# Nanobody mutations at a helix and strand of an AsnC-family regulator

The nanobody covered a helix, a short loop and the adjoining strand of an AsnC-family transcriptional regulator from Rhodovulum. All structures and binding effects described here were computed, not measured.

Target sequence: MSTCVFVQLRCRPGKTYEVAEEIVLRELHSELYSTSGEFDLLLKLYIPKDEDIGKFINDRLLDVPGIERSLTTLTFNAF

Starting nanobody: QVQLQESGGGLVQAGGSLRLSCAASGNISSINSMGWYRQAPGKEREFVAAILGEDYPVYADSVKGRFTISRDNAKNTVYLQMNSLKPEDTAVYYCASNLGAYWGQGTQVTVSS

Here is the predicted structure of the unmutated complex.
Amino acid sequence: MSTCVFVQLRCRPGKTYEVAEEIVLRELHSELYSTSGEFDLLLKLYIPKDEDIGKFINDRLLDVPGIERSLTTLTFNAF
Amino acid sequence: QVQLQESGGGLVQAGGSLRLSCAASGNISSINSMGWYRQAPGKEREFVAAILGEDYPVYADSVKGRFTISRDNAKNTVYLQMNSLKPEDTAVYYCASNLGAYWGQGTQVTVSS
């Protein structure tokens, strides 16, 4: 019983692998990709429905050193 | 589809070594990273080691200095060299590609004291 959430992360220059490493070590991700464009990483994760999504992301993800900004996309349905 | 086949598990005494292998086949062009997770009885699966991208190794703190991950791109195979094994390392070891997008069937590692 989880909500599927995507987070795009912009990392400080040169820090993308260090950020990815920390996400992997925290075992937060379902999927994690490096990307081109405005963001450097795309993260798919599942958040339990009884948790506050904003607090979960703030507390468990966004304190990783090297993240400059993030964009969170909630999902409603998978087709 | 990607298929992952582990090998190299077994029974070893504490302080010993094992080398695990994971061969990838199928749509291997979709594989960016390969690595290992493990699951001990009654515990959740946990991360062990992975190579991110081409050559960026990542290790869980519990295995740093004892385990070494490497790969042979010509064979589409990743290796986990496990040295100084402890009874706490006893688990089923799973090969995973792309940090868990694809999984192997697992290979048992048992470390006796």
């Amino acid at each position: 019983m989880s909500t599927c959430v995507f987070v795009q992360l912009r990392c400080r220059p040169g820090k993308t692998y260090e950020v990815a490493e920390e996400i992997v070590l925290r075992e937060l991700h379902s999927e994690l990709y490096s990307t081109s464009g405005e963001f450097d990483l795309l993260l798919k994760l599942y958040i339990p429905k009884d948790e506050d999504i904003g607090k979960f992301i703030n507390d468990r993800l966004l304190d990783v050193p090297g993240i400059e900004r993030s964009l969170t996309t909630l999902t409603f349905n998978a087709f | 589809q990607v298929q992952l086949q582990e090998s190299g598990g077994g029974l070893v005494q504490a302080g010993g070594s094992l080398r695990l292998s994971c061969a990838a086949s199928g749509n291997i062009s979709s594989i960016n990273s390969m690595g290992w997770y493990r699951q001990a009885p009654g515990k959740e699966r946990e991360f062990v080691a992975a190579i991110l991208g081409e050559d960026y190794p990542v290790y869980a703190d519990s295995v740093k200095g004892r385990f070494t991950i490497s790969r042979d791109n010509a064979k589409n195979t990743v290796y986990l060299q496990m040295n100084s094994l402890k009874p706490e390392d006893t688990a089923v070891y799973y090969c995973a590609s792309n940090l868990g997008a694809y999984w192997g069937q697992g290979t048992q590692v048992t470390v006796s004291s």

Residues are numbered sequentially along each chain, not by an antibody scheme. Initially, the binder's CDR2 residues Leu52, Tyr56 and Val58 lay along the target helix, framework Phe47 reached the target loop, and CDR3 Leu99 sat where helix, loop and strand meet. Each variant was made from, and compared with, the best design so far, called the working design.

## 1. Tyr56Phe/Val58Met/Leu99Asn

Tyr56Phe/Val58Met/Leu99Asn gave a far poorer predicted binder. Binder Tyr56 had rested against target Tyr17 and hydrogen-bonded to target Glu21, and phenylalanine lacks its hydroxyl. Polar asparagine also replaced a leucine touching target Val24, His29 and Leu32. No reliable pose emerged to separate these effects.

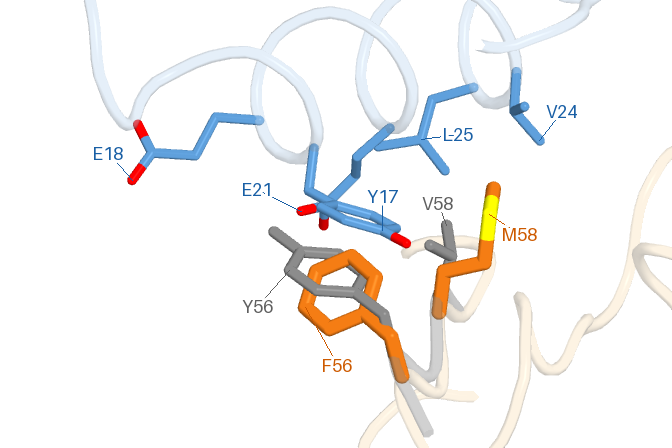
Tyr56Phe and Val58Met on the earlier pose near target Tyr17, Glu21 and Leu25, with old side chains gray, new ones orange and target residues blue. Each close-up shows one of several predicted models, with close polar atoms joined by dashes; the text counts only contacts that most of the models share.

## 2. Gly53Lys/Tyr56Glu/Val58His

Predicted binding was also much poorer with Gly53Lys/Tyr56Glu/Val58His, and the pose was uncertain. Glutamate may have been repelled by target Glu21, while histidine replaced a compact hydrophobic valine lying against target Glu21 and Leu25.

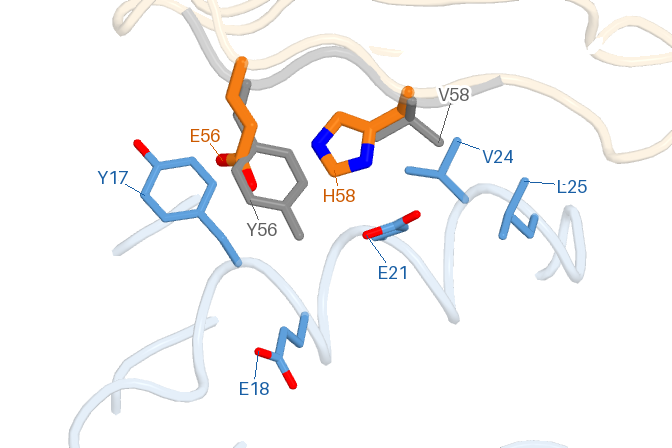
Val58His and Tyr56Glu on the earlier pose, beside target Tyr17, Glu21 and Leu25.

## 3. Leu52Met/Tyr56Asn/Val58Leu

Leu52Met/Tyr56Asn/Val58Leu made a much poorer predicted binder, which could not be placed reliably. Binder positions 52 and 58 stayed hydrophobic, but asparagine probably could not replace the ring that had covered target Tyr17 and Glu21.

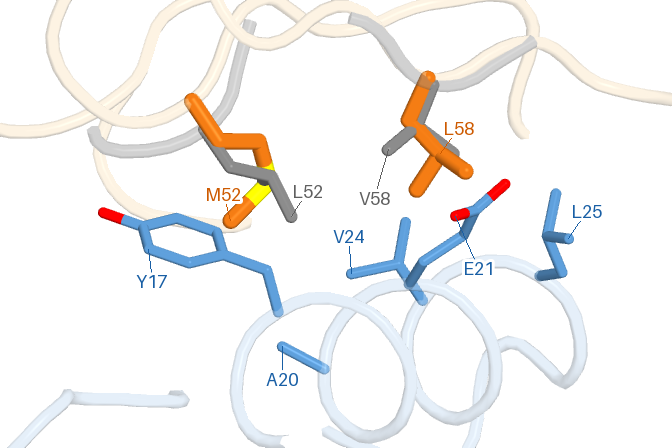
Leu52Met and Val58Leu on the earlier pose, near target Tyr17, Ala20 and Leu25.

## 4. Asn32Thr/Leu99Pro

Asn32Thr/Leu99Pro yielded a better predicted binder and became the working design. Binder Pro99 lay against Tyr33 on the target strand, giving up leucine's contacts and its backbone hydrogen bond to target His29. Proline's rigidity may have steadied CDR3. Binder position 32, in CDR1, made no lasting contact before or after, though an indirect contribution remained possible.

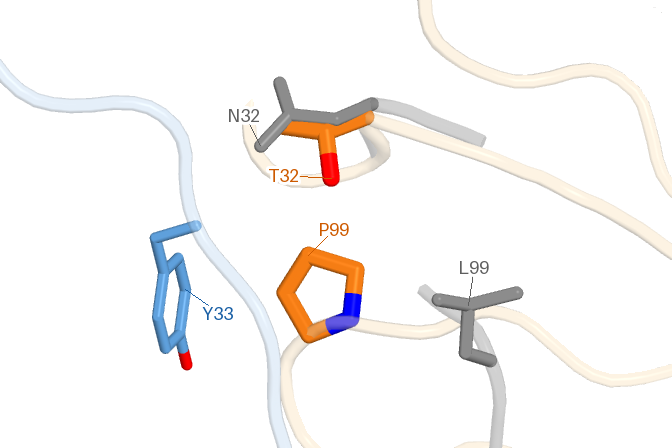
Leu99Pro and Asn32Thr with target Tyr33, the old binder overlaid on the new pose.

## 5. Thr32His/Pro99Leu

With Thr32His/Pro99Leu, the nanobody was a poorer predicted binder. The restored leucine left target Tyr33 and returned to target Val24, His29 and Leu32, while binder His32 made no steady contact. This suggested that position 99 served better against Tyr33, although both mutations could have mattered.

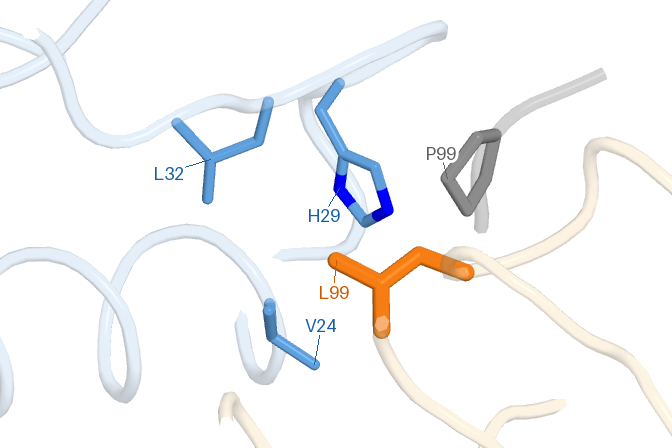
Pro99Leu with target Val24, His29 and Leu32, the old binder overlaid on the new pose.

## 6. Leu52Phe/Tyr56Trp/Pro99Phe

A far poorer predicted binder resulted from Leu52Phe/Tyr56Trp/Pro99Phe, with no dependable pose. Each mutation added bulk at an existing contact, including that of binder Leu52 with target Tyr17, Ala20 and Val24, so crowding was plausible.

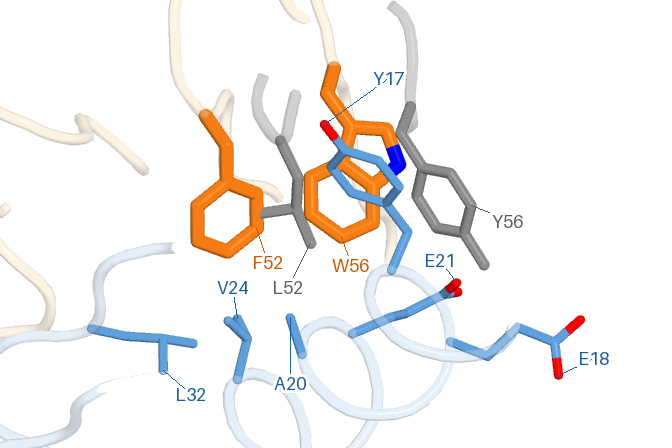
Tyr56Trp and Leu52Phe near target Tyr17, Ala20, Glu21 and Val24.

## 7. Leu52Ile/Asn98Ser

Leu52Ile/Asn98Ser was a poorer predicted binder. Isoleucine, which branches closer to the backbone, kept target Ala20 but lost Tyr17 and Val24. The shorter serine lost the hydrogen bond from binder Asn98 to the backbone of target Leu32. Either loss could explain the decline.

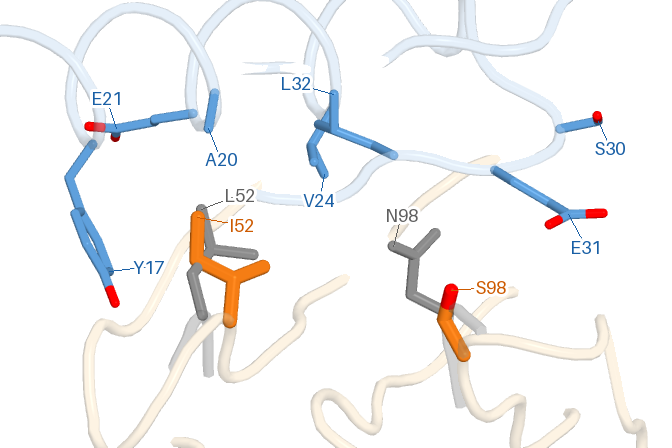
Leu52Ile and Asn98Ser with target Tyr17, Ala20, Val24 and Leu32.

## 8. Leu52Asn/Asn98Phe/Pro99Trp

Leu52Asn/Asn98Phe/Pro99Trp produced a much poorer predicted binder whose placement was unresolved. Asparagine brought a polar amide to a largely hydrophobic patch on the target helix, and two large rings entered CDR3 together. No single cause could be assigned.

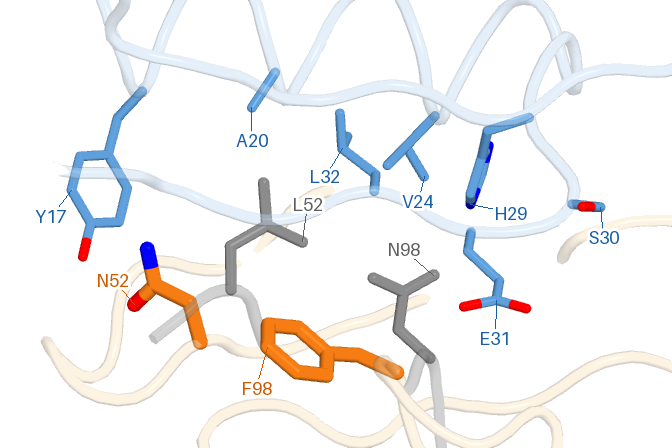
Asn98Phe and Leu52Asn on the earlier pose, near target Ala20, Val24, His29 and Leu32.

## 9. Ile31Asn/Pro57Lys

Ile31Asn/Pro57Lys left predicted binding essentially unchanged and was not kept. Neither binder position touched the target consistently, before or after, which probably explained the tolerance.

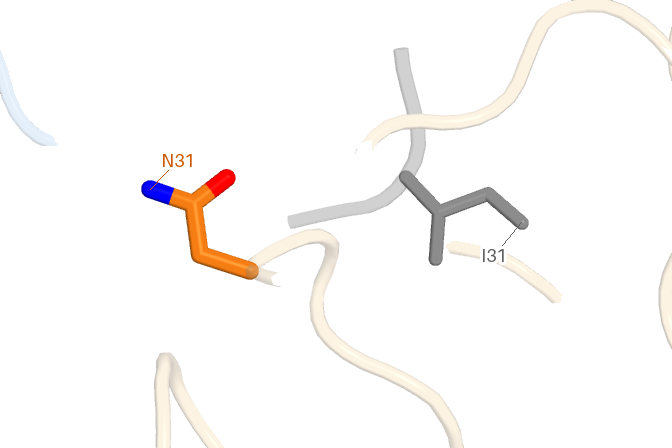
Ile31Asn, the old binder overlaid on the new pose, with no target residue close enough to draw.

## 10. Tyr56His/Asn98Gly

The Tyr56His/Asn98Gly variant was a far poorer predicted binder. Histidine still touched target Tyr17 but lost both packing and hydrogen bonding with target Glu21, presumably through its shorter reach. Glycine gave up the bond to target Leu32, so both CDR2 and CDR3 lost a polar anchor.

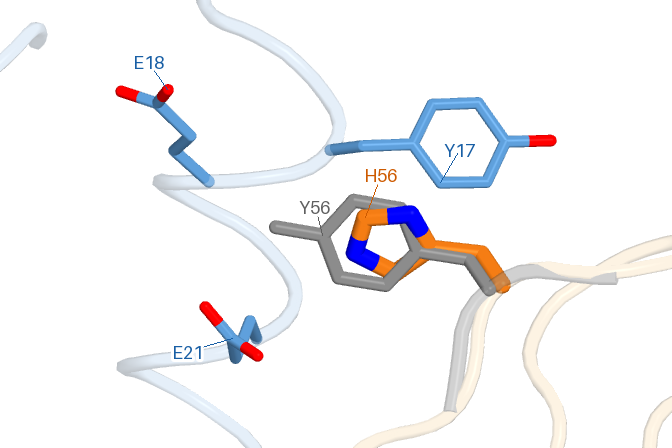
Tyr56His beside target Tyr17, Glu18 and Glu21.

## 11. Tyr59Gly/Asn98Asp/Pro99Ala

Tyr59Gly/Asn98Asp/Pro99Ala gave a much poorer predicted binder with no settled pose. Aspartate lacks the side-chain hydrogen-bond donor that binder Asn98 may have offered the target Leu32 backbone, and alanine presents less surface to target Tyr33. Glycine may also have loosened CDR2.

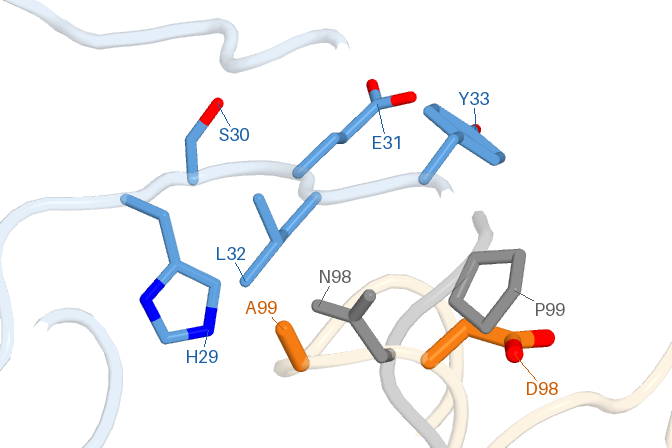
Asn98Asp and Pro99Ala on the earlier pose, near target Glu31, Leu32 and Tyr33.

## 12. Gly53Ser/Tyr59Val

Predicted binding became far poorer with Gly53Ser/Tyr59Val. Serine added a hydrogen bond to target Tyr17, which glycine had only grazed, and binder position 59 remained marginal to target Leu25. These contacts did not explain the result.

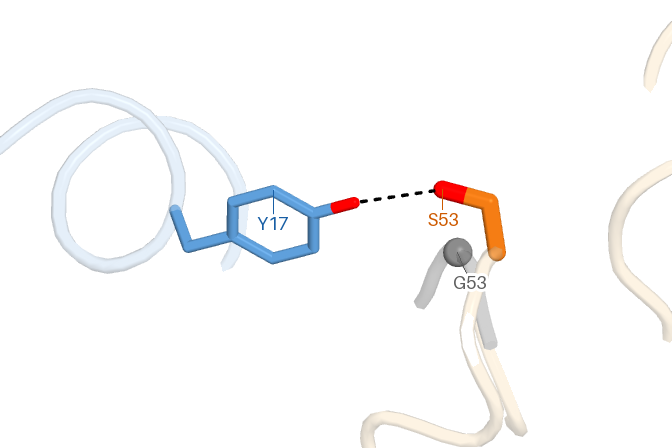
Gly53Ser beside target Tyr17.

## 13. Tyr56His/Val58Ile/Asn98Gly

Tyr56His/Val58Ile/Asn98Gly was a far poorer predicted binder and could not be positioned with confidence. It repeated the mutations of variant 10, and a slightly larger side chain facing target Glu21 and Leu25 did not rescue them.

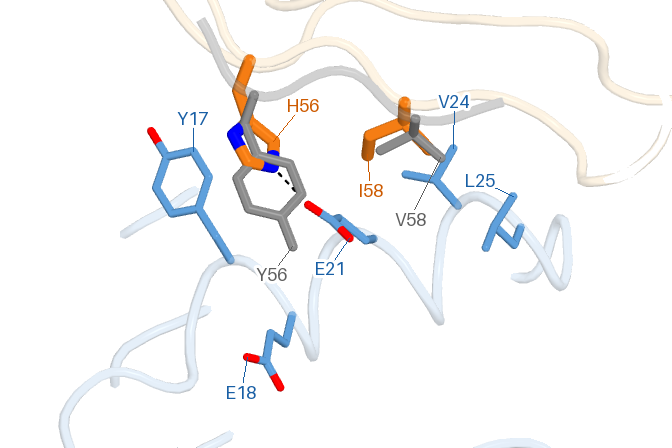
Tyr56His and Val58Ile near target Tyr17, Glu21 and Leu25.

## 14. Tyr59Val/Asn98Tyr/Pro99Val

Tyr59Val/Asn98Tyr/Pro99Val made a better predicted binder and replaced the working design. Where asparagine had only hydrogen-bonded to target Leu32, binder Tyr98 lay against target Val24 and His29 and bonded to Leu32 backbone to backbone. Binder Val99 retained the contact with target Tyr33. The backbone of binder Gly100 gained hydrogen bonds to target Glu31 and Tyr33, and binder Ala101 settled against Glu31.

Valine favors an extended backbone, so it may have helped CDR3 align with the target strand, although no mutation was isolated. Binder Val59 still only brushed target Leu25. Its presence here hinted that Gly53Ser had been the liability in variant 12.

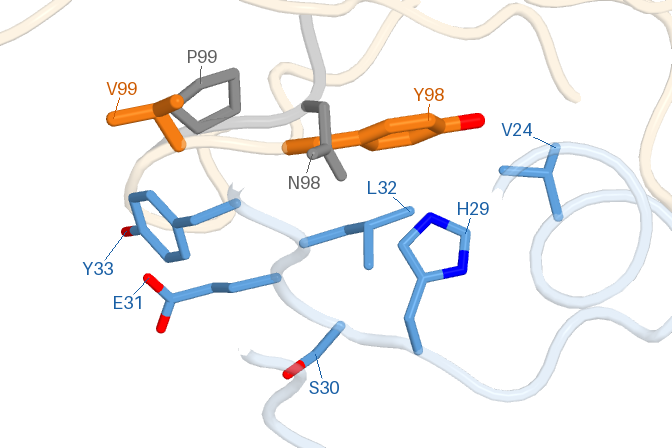
Asn98Tyr and Pro99Val with target Val24, His29, Glu31, Leu32 and Tyr33.

## 15. Leu52Tyr/Tyr56Phe/Tyr98Ile

Leu52Tyr/Tyr56Phe/Tyr98Ile led to a much poorer predicted binder, lacking a trustworthy pose. It put a bulky ring by target Ala20, removed the hydroxyl facing target Glu21, and took away the ring covering target Val24 and His29. Any of these could have contributed.

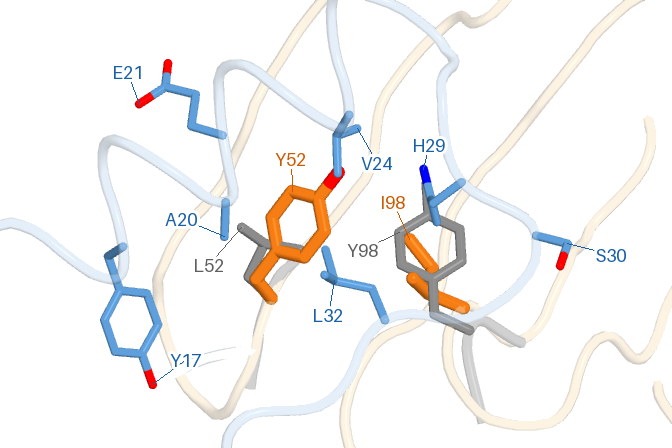
Tyr98Ile and Leu52Tyr on the earlier pose, near target Tyr17, Ala20, Val24 and His29.

## 16. Leu52Tyr/Tyr98Arg

Leu52Tyr/Tyr98Arg was likewise a far poorer predicted binder, of uncertain placement even with binder Tyr56 intact. Charged, flexible arginine may have suited target Val24 poorly, or tyrosine may have crowded the target helix.

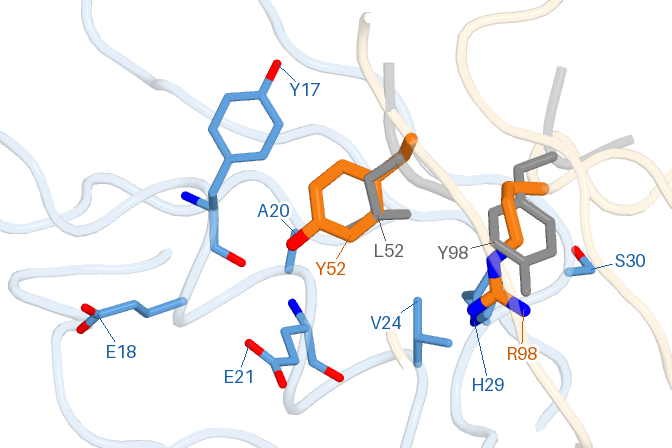
Tyr98Arg and Leu52Tyr on the earlier pose, near target Tyr17, Ala20, Val24 and His29.

## 17. Val59Tyr/Tyr98Asn/Ala101Arg

Val59Tyr/Tyr98Asn/Ala101Arg gave a far poorer predicted binder without a credible pose. The two reversions restored residues tolerated earlier but removed the ring against target Val24 and His29. Arginine could in principle pair with target Glu31, yet may have been too large to replace alanine there.

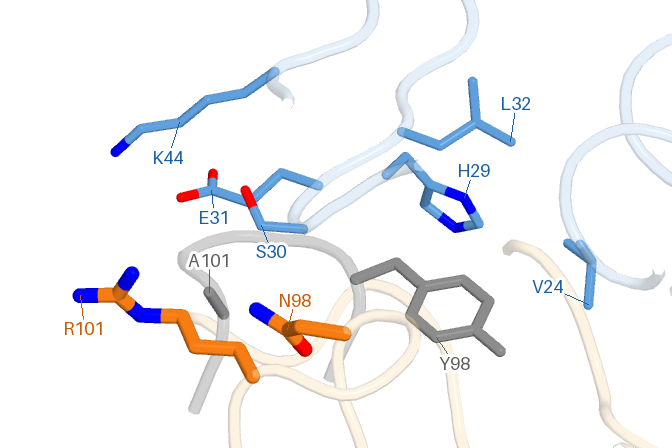
Tyr98Asn and Ala101Arg near target Val24, His29, Glu31 and Lys44.

## What the predictions favored

Variant 14 was the best design overall. It carried Asn32Thr/Tyr59Val/Asn98Tyr/Leu99Val relative to the start and was a far better predicted binder, with a confidently modelled interface.

Final nanobody: QVQLQESGGGLVQAGGSLRLSCAASGNISSITSMGWYRQAPGKEREFVAAILGEDYPVVADSVKGRFTISRDNAKNTVYLQMNSLKPEDTAVYYCASYVGAYWGQGTQVTVSS

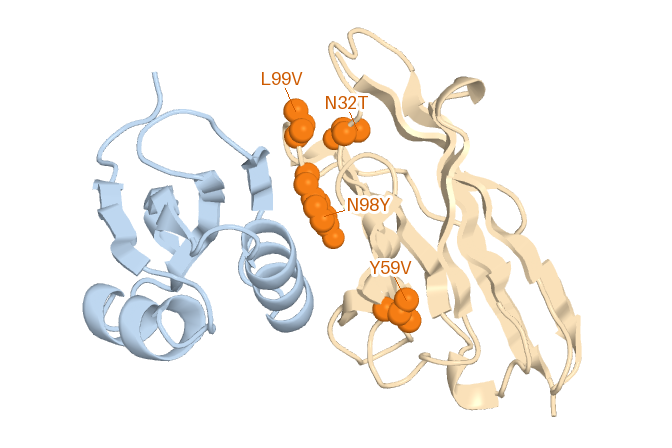
The final complex, with the target pale blue, the binder pale orange and side chains differing from the start as orange spheres.

Along the target helix, the predictions favored keeping binder Leu52 against Tyr17 and Ala20, Tyr56 with its ring on Tyr17 and its hydrogen bond to Glu21, and compact Val58 against Glu21 and Leu25. Binder Phe47, never varied, covered target Val24, Leu25 and Glu27 and formed a backbone hydrogen bond to Glu27.

In CDR3, they favored tyrosine at 98 over target Val24 and His29, a modest hydrophobic residue at 99 against target Tyr33, and small Gly100 and Ala101 beside target Glu31, with backbone hydrogen bonds running along the target strand.

The changes to avoid, judged only from combined mutations, were replacing binder Leu52, Gly53, Tyr56 or Val58, placing large rings at 99, and introducing charge at 98 or 101.